Researcher: How does a binder grip a surface where aromatic rings and methionines lie among charged side chains? That is the problem at this site on a RimJ/RimL family protein N-acetyltransferase from Bacillales.

The target is: MGNLEDGDLRLRPLDIESDVPFALDWYQDPDVLRNSEGEGTEPYNQETVERMYRYLSEHGELYIIEVQESGVWKPIGDVALCPDMVPIVIGNILYRGLGLGRRVIQMLMDRATALGWERLVVSKVYSYNRSSLRMFESVGFRRVAEFQDDKGRTCVKMELKLGQKEGCRCEQ

The starting 83-residue minibinder is: MNIELFEELKKLAIEFARGKLSDKELYEKMKEVLLRYAGGNKKKGAKKLRETAREIDKVLNTYSRKKAFEIDEIMKEVLKELS

Modeller: It must cover the nonpolar groups while accommodating the charges. All structures and binding outcomes here are computed predictions, not measurements.

Researcher: The first design combines p.Asp57Phe, p.Ser64Trp and p.Phe69Gln in the binder. Asp57 in helix 3 touches target Tyr55 and His59, loop residue Ser64 hydrogen-bonds to target Glu37, and Phe69 in helix 4 rests against target Arg51, Met52 and Tyr55. Might it bind more poorly?

Modeller: Yes, far poorer binding is expected, with no reliable pose. Two polar groups and an aromatic contact change together, so none can be blamed alone.

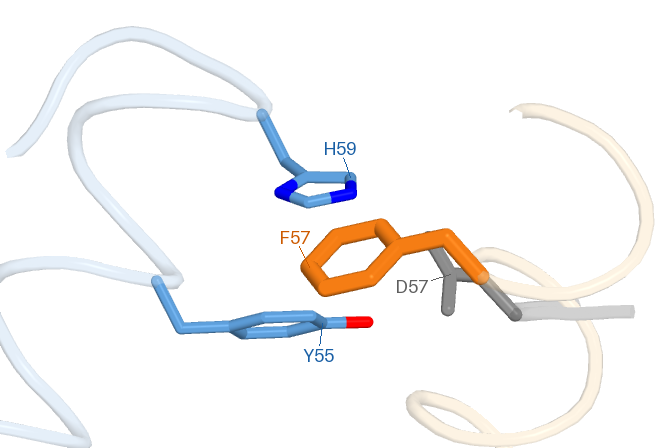
The p.Asp57Phe substitution overlaid on the earlier pose, with the old side chain gray, the new one orange, and target Tyr55 and His59 blue. The close-ups each come from a single predicted structure, whose polar contacts are dashed; some don't hold up in repeat predictions, and the text doesn't count them.

Researcher: In helix 4, Asp72 lies against target Tyr55 near Glu58, with which binder Lys76 forms a salt bridge. Do p.Asp72Glu and p.Lys76Arg strengthen binding?

Modeller: No, predicted binding gets weaker, and the pose is uncertain. Both charges are preserved, so side-chain length or shape may matter.

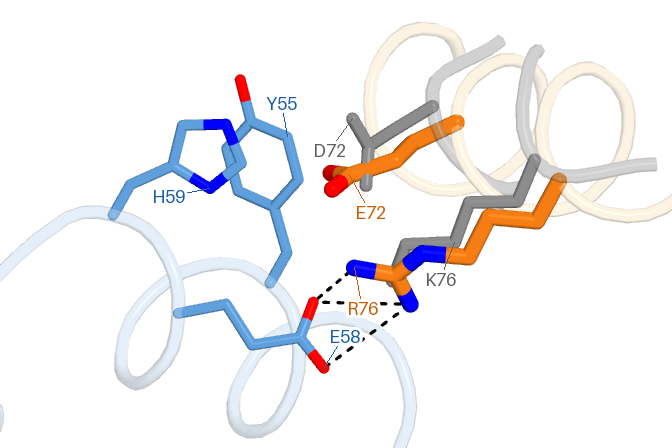
The p.Asp72Glu and p.Lys76Arg substitutions beside target Tyr55, Glu58 and His59.

Researcher: Binder Arg54 in helix 3 hydrogen-bonds to target His59 and pairs with target Asp84. Is the interaction likely to be reinforced by p.Arg54His with p.Asp72Pro?

Modeller: No, likely severely undermined. No dependable pose emerges. Proline could distort helix 4, though its effect is not isolated.

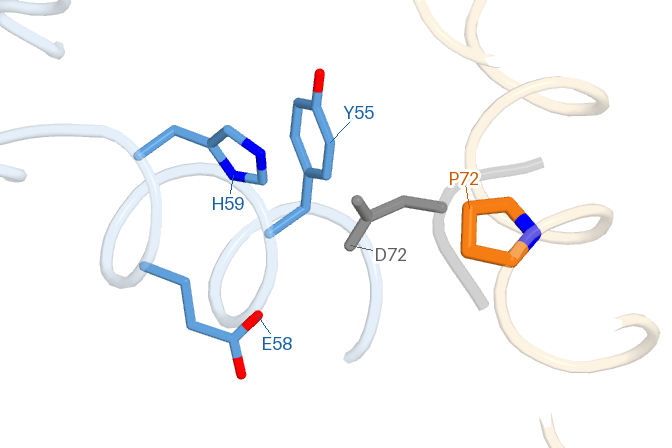
The p.Asp72Pro substitution near target Tyr55, Glu58 and His59.

Researcher: Arg65 in helix 4 hydrogen-bonds to the backbone of target Lys124 and, through its own backbone, to target Glu37. Would p.Arg65Asp with p.Lys76Arg leave binding unaffected?

Modeller: No, predicted binding drops sharply. The contacts are unresolved, but the new acid might repel Glu37.

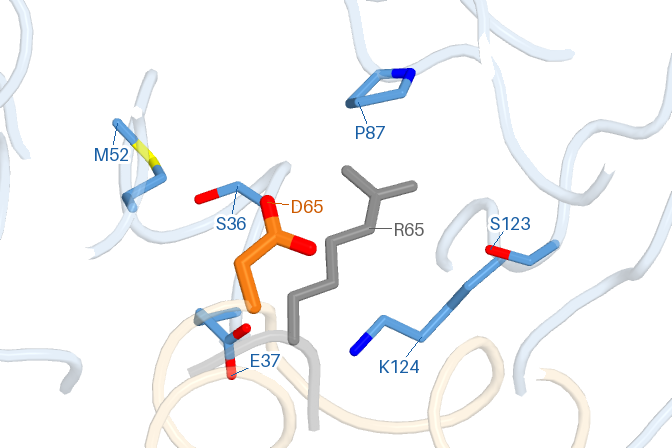
The p.Arg65Asp substitution overlaid on the earlier pose, near target Ser36, Glu37 and Lys124.

Researcher: Rate p.Ser64His with p.Asp72Gln, replacing partners of target Glu37 and Tyr55, as positive, negative or null for affinity.

Modeller: Strongly negative, most likely. The binder cannot be placed reliably. Crowding in the loop or loss of the aspartate could be responsible.

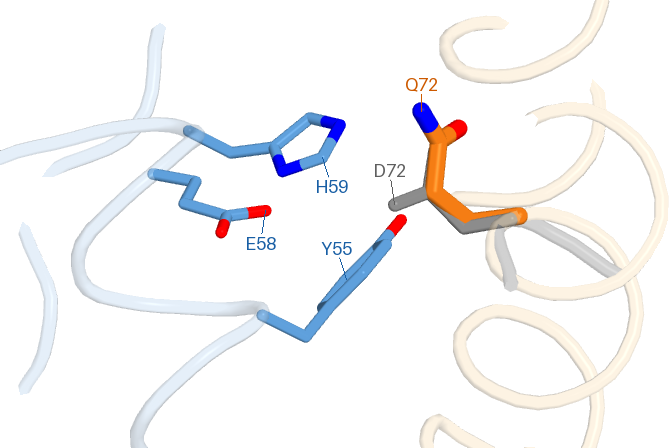
The p.Asp72Gln substitution overlaid on the earlier pose, near target Tyr55, Glu58 and His59.

Researcher: Tyr63 ends helix 3 and leans on target Asp150. Does p.Tyr63Glu make a better, worse or equivalent binder?

Modeller: A worse one is predicted, with an uncertain pose. Glutamate plausibly trades ring packing for repulsion from Asp150.

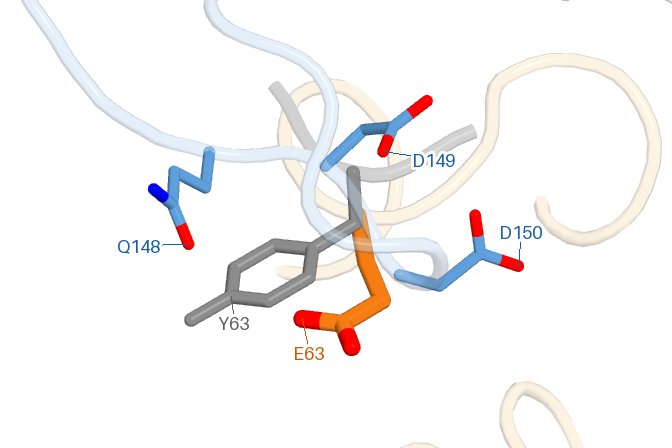
The p.Tyr63Glu substitution beside target Gln148, Asp149 and Asp150.

Researcher: Might p.Arg65Glu alone, at the contact with target Glu37 and Lys124, weaken binding?

Modeller: Yes, poorer binding is expected. No trustworthy contacts emerge, but both designs with an acid here suffer, suggesting that nearby Glu37 outweighs any attraction to Lys124.

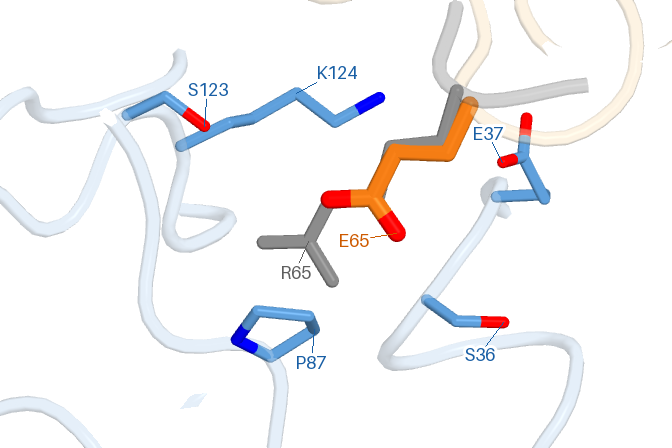
The p.Arg65Glu substitution near target Glu37, Ser123 and Lys124.

Researcher: Does p.Asp72Leu, replacing the acid against target Tyr55 and near Glu58, strengthen binding?

Modeller: No, modelled binding gets much weaker, without a settled pose. Every design replacing Asp72 fares worse, so a short acid may fit best, although its contacts do not explain why.

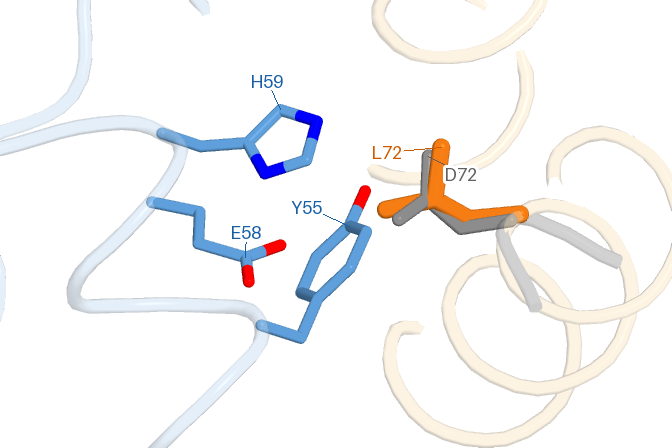
The p.Asp72Leu substitution overlaid on the earlier pose, near target Tyr55, Glu58 and His59.

Researcher: Arg18 in helix 1 grazes target Asp150, while binder Arg54 engages target His59 and Asp84. Are p.Arg18Met and p.Arg54Lys likely to reinforce the interaction?

Modeller: No, it is likely left as is. Neither new residue holds a steady contact, while binder Arg65 gains packing against target Pro87. The Arg54 salt bridge appears dispensable.

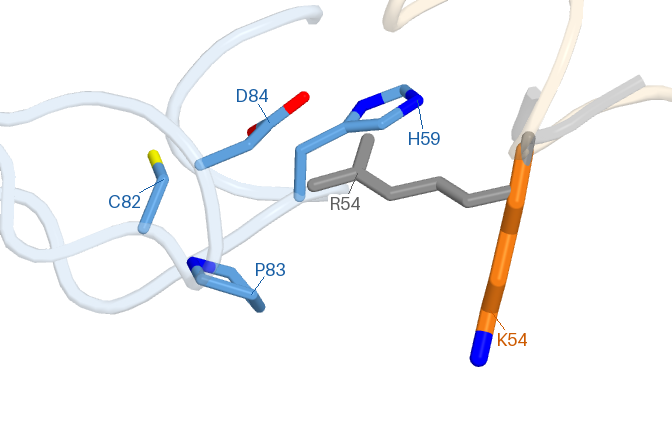
The p.Arg54Lys substitution near target His59 and Asp84.

Researcher: Is it true that p.Arg54Leu with p.Lys76Arg, altering the partners of target Asp84 and Glu58, would leave binding unaffected?

Modeller: Yes, essentially unaffected in the prediction. Leu54 only brushes target His59, while Arg76 lies against Glu58 and keeps the salt bridge. That tolerance suggests the earlier losses involving p.Lys76Arg stem from its companion substitutions.

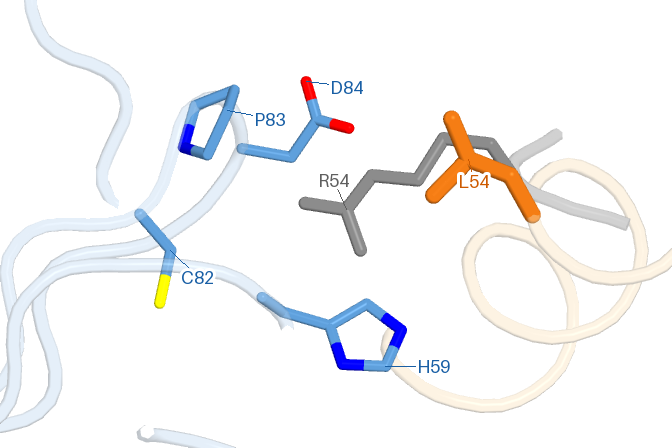
The p.Arg54Leu substitution near target His59 and Asp84.

Researcher: Ala17 in helix 1 just reaches target Asp150. How do you rate p.Ala17Ser with p.Arg54Lys for affinity?

Modeller: Null, most likely. Ser17 stays marginal, Lys54 again lacks a steady partner, and binder Lys66 gains contact with target Tyr44. Both substituted positions seem tolerant. The start remains the running best.

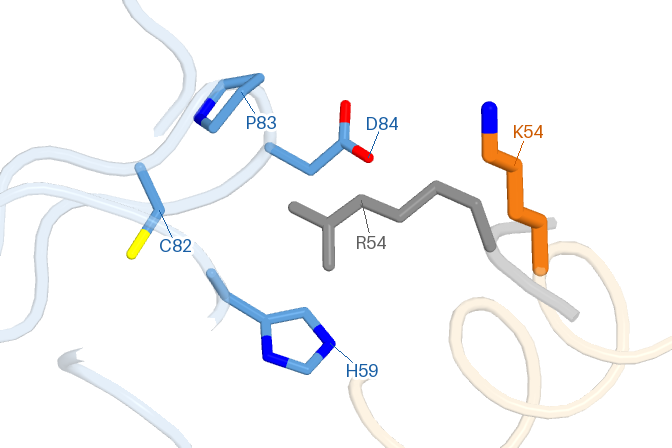
The p.Arg54Lys substitution in this design, with target His59 and Asp84.

Researcher: Ala53 in helix 3 has no steady target contact. Evaluate p.Ala53Arg: better, worse or equivalent?

Modeller: A better binder is predicted, and it becomes the running best. Arg53 has no consistent partner either, so contacts do not explain the gain.

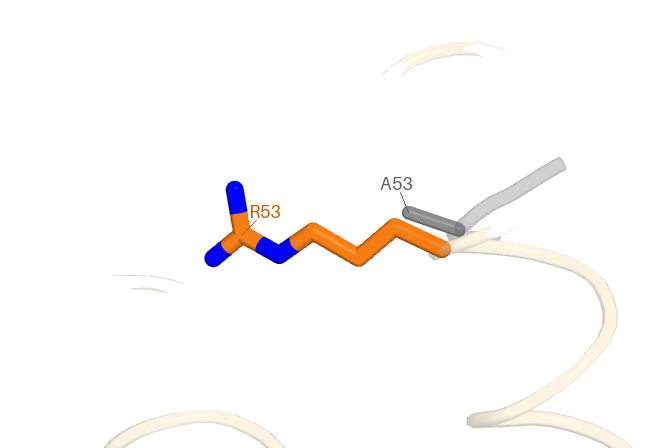
The p.Ala53Arg substitution, with no target residue close enough to draw.

Researcher: In that design, Thr62 touches target Phe147, Tyr63 meets target Asp150, and Lys66 contacts target Glu37 and Tyr44. Might adding p.Thr62Leu, p.Tyr63Lys and p.Lys66Ile give poorer binding?

Modeller: No, better binding is expected, and all three carry forward. Leu62 rests on Phe147, Lys63 keeps the backbone-to-backbone hydrogen bond with Asp150, and Ile66 lies against Glu37 and Tyr44. Binder Arg53 also gains a salt bridge to target Glu58. Nonpolar packing and a positive charge near Asp150 may help, but the contributions cannot be separated.

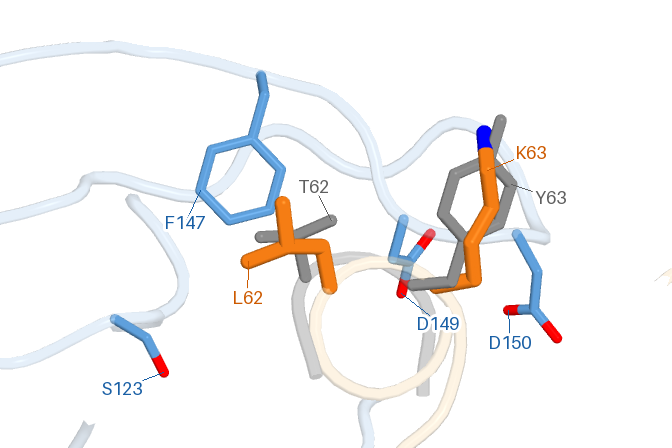
The p.Thr62Leu and p.Tyr63Lys substitutions near target Phe147 and Asp150.

Researcher: In helix 3, Asn61 hydrogen-bonds to target Tyr55, and Leu62 touches target Phe147. Do p.Asn61Phe and p.Leu62Gln strengthen binding?

Modeller: Yes, predicted binding strengthens, and both join the running best. Phe61 nestles against target Tyr55 and Met85, its backbone hydrogen-bonding to target Lys124. Gln62 retains the Phe147 contact and hydrogen-bonds to the backbone of target Ser123, while binder Arg65 trades its bond to Ser123 for one to the backbone of target Ser36. The ring plausibly covers a nonpolar patch while the amide satisfies a polar edge, though neither is isolated.

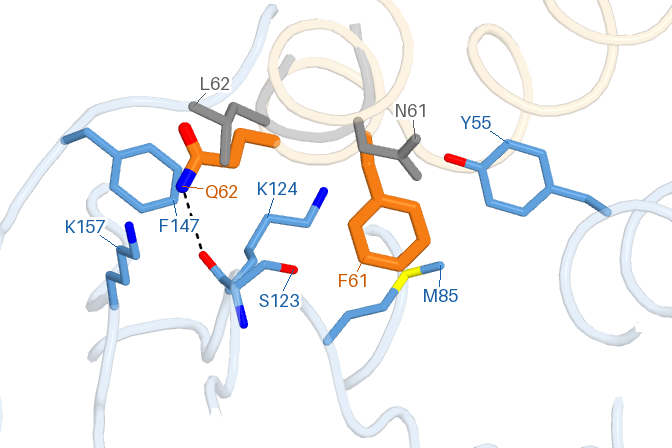
The p.Asn61Phe and p.Leu62Gln substitutions among target Tyr55, Met85, Ser123, Lys124 and Phe147.

Researcher: Binder Phe69 spans target Arg51, Met52 and Tyr55. Is p.Phe69Asp likely to reinforce the interaction?

Modeller: No, it is likely greatly undermined. Asp69 touches only Arg51, and several hydrogen bonds elsewhere disappear. An opposite charge apparently cannot replace the ring's broad packing, consistent with the earlier design carrying glutamine here.

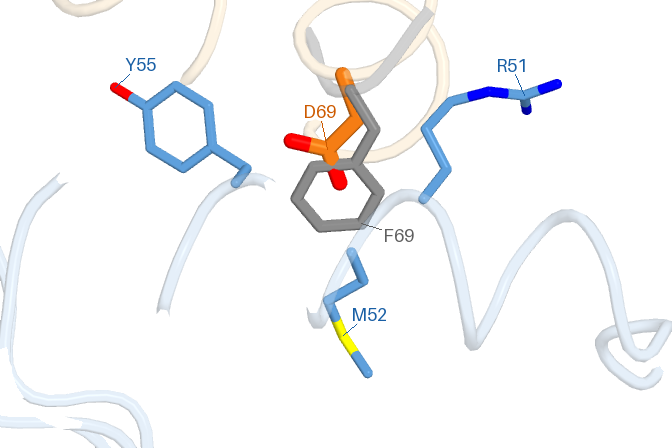
The p.Phe69Asp substitution beside target Arg51, Met52 and Tyr55.

Researcher: Glu73 in helix 4 touches target Arg51 and forms a salt bridge with the target's Arg54. Would p.Glu73Phe leave binding unaffected?

Modeller: No, computed binding drops steeply. Phe73 still touches Arg51, but the salt bridge goes, as does binder Glu70's packing against Arg51. This basic patch probably prefers an acid.

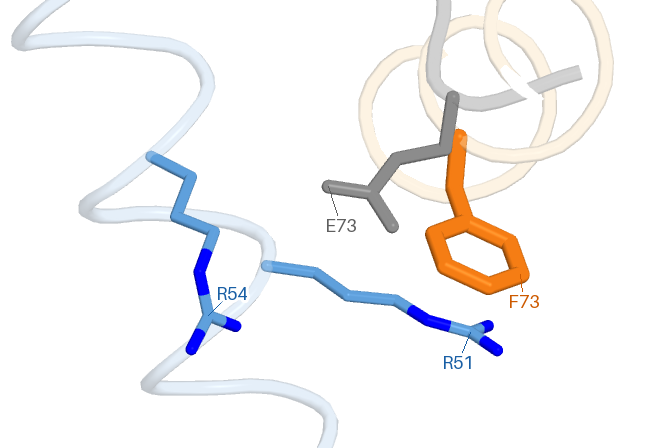
The p.Glu73Phe substitution beside target Arg51 and Arg54.

Researcher: Which design is best overall?

Modeller: The one carrying p.Ala53Arg, p.Asn61Phe, p.Thr62Gln, p.Tyr63Lys and p.Lys66Ile, predicted to bind far better than the start: MNIELFEELKKLAIEFARGKLSDKELYEKMKEVLLRYAGGNKKKGAKKLRETRREIDKVLFQKSRIKAFEIDEIMKEVLKELS

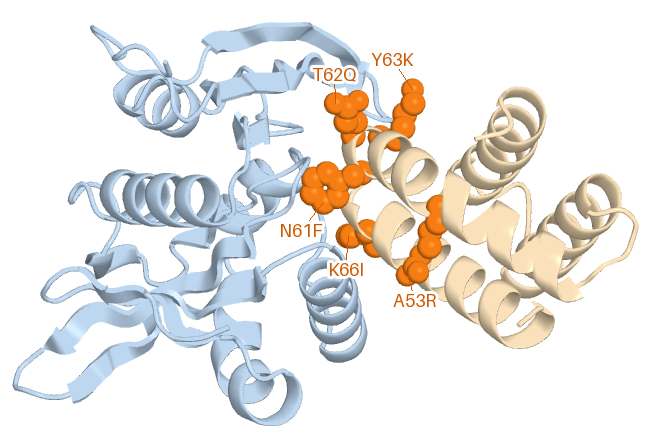
The final complex, with the target pale blue, the binder pale orange, and side chains differing from the start as orange spheres.

Researcher: What does this target want from a binder?

Modeller: The predictions favor an interface built on helices 3 and 4, with aromatic rings at binder positions 61 and 69 covering target Tyr55 and its neighboring methionines. Around them, they favor Arg65 beside target Glu37, a short acid at 72, an acid at 73 facing the target's arginines, and positive charges at 53 and 76 near target Glu58. Binder Gln62, Lys63 and Ile66, like Phe61, have support only in combination, while binder position 54 tolerates lysine or leucine. The predictions argue against acids at 63, 65 or 69, and against trading the acids at 72 and 73 for nonpolar bulk.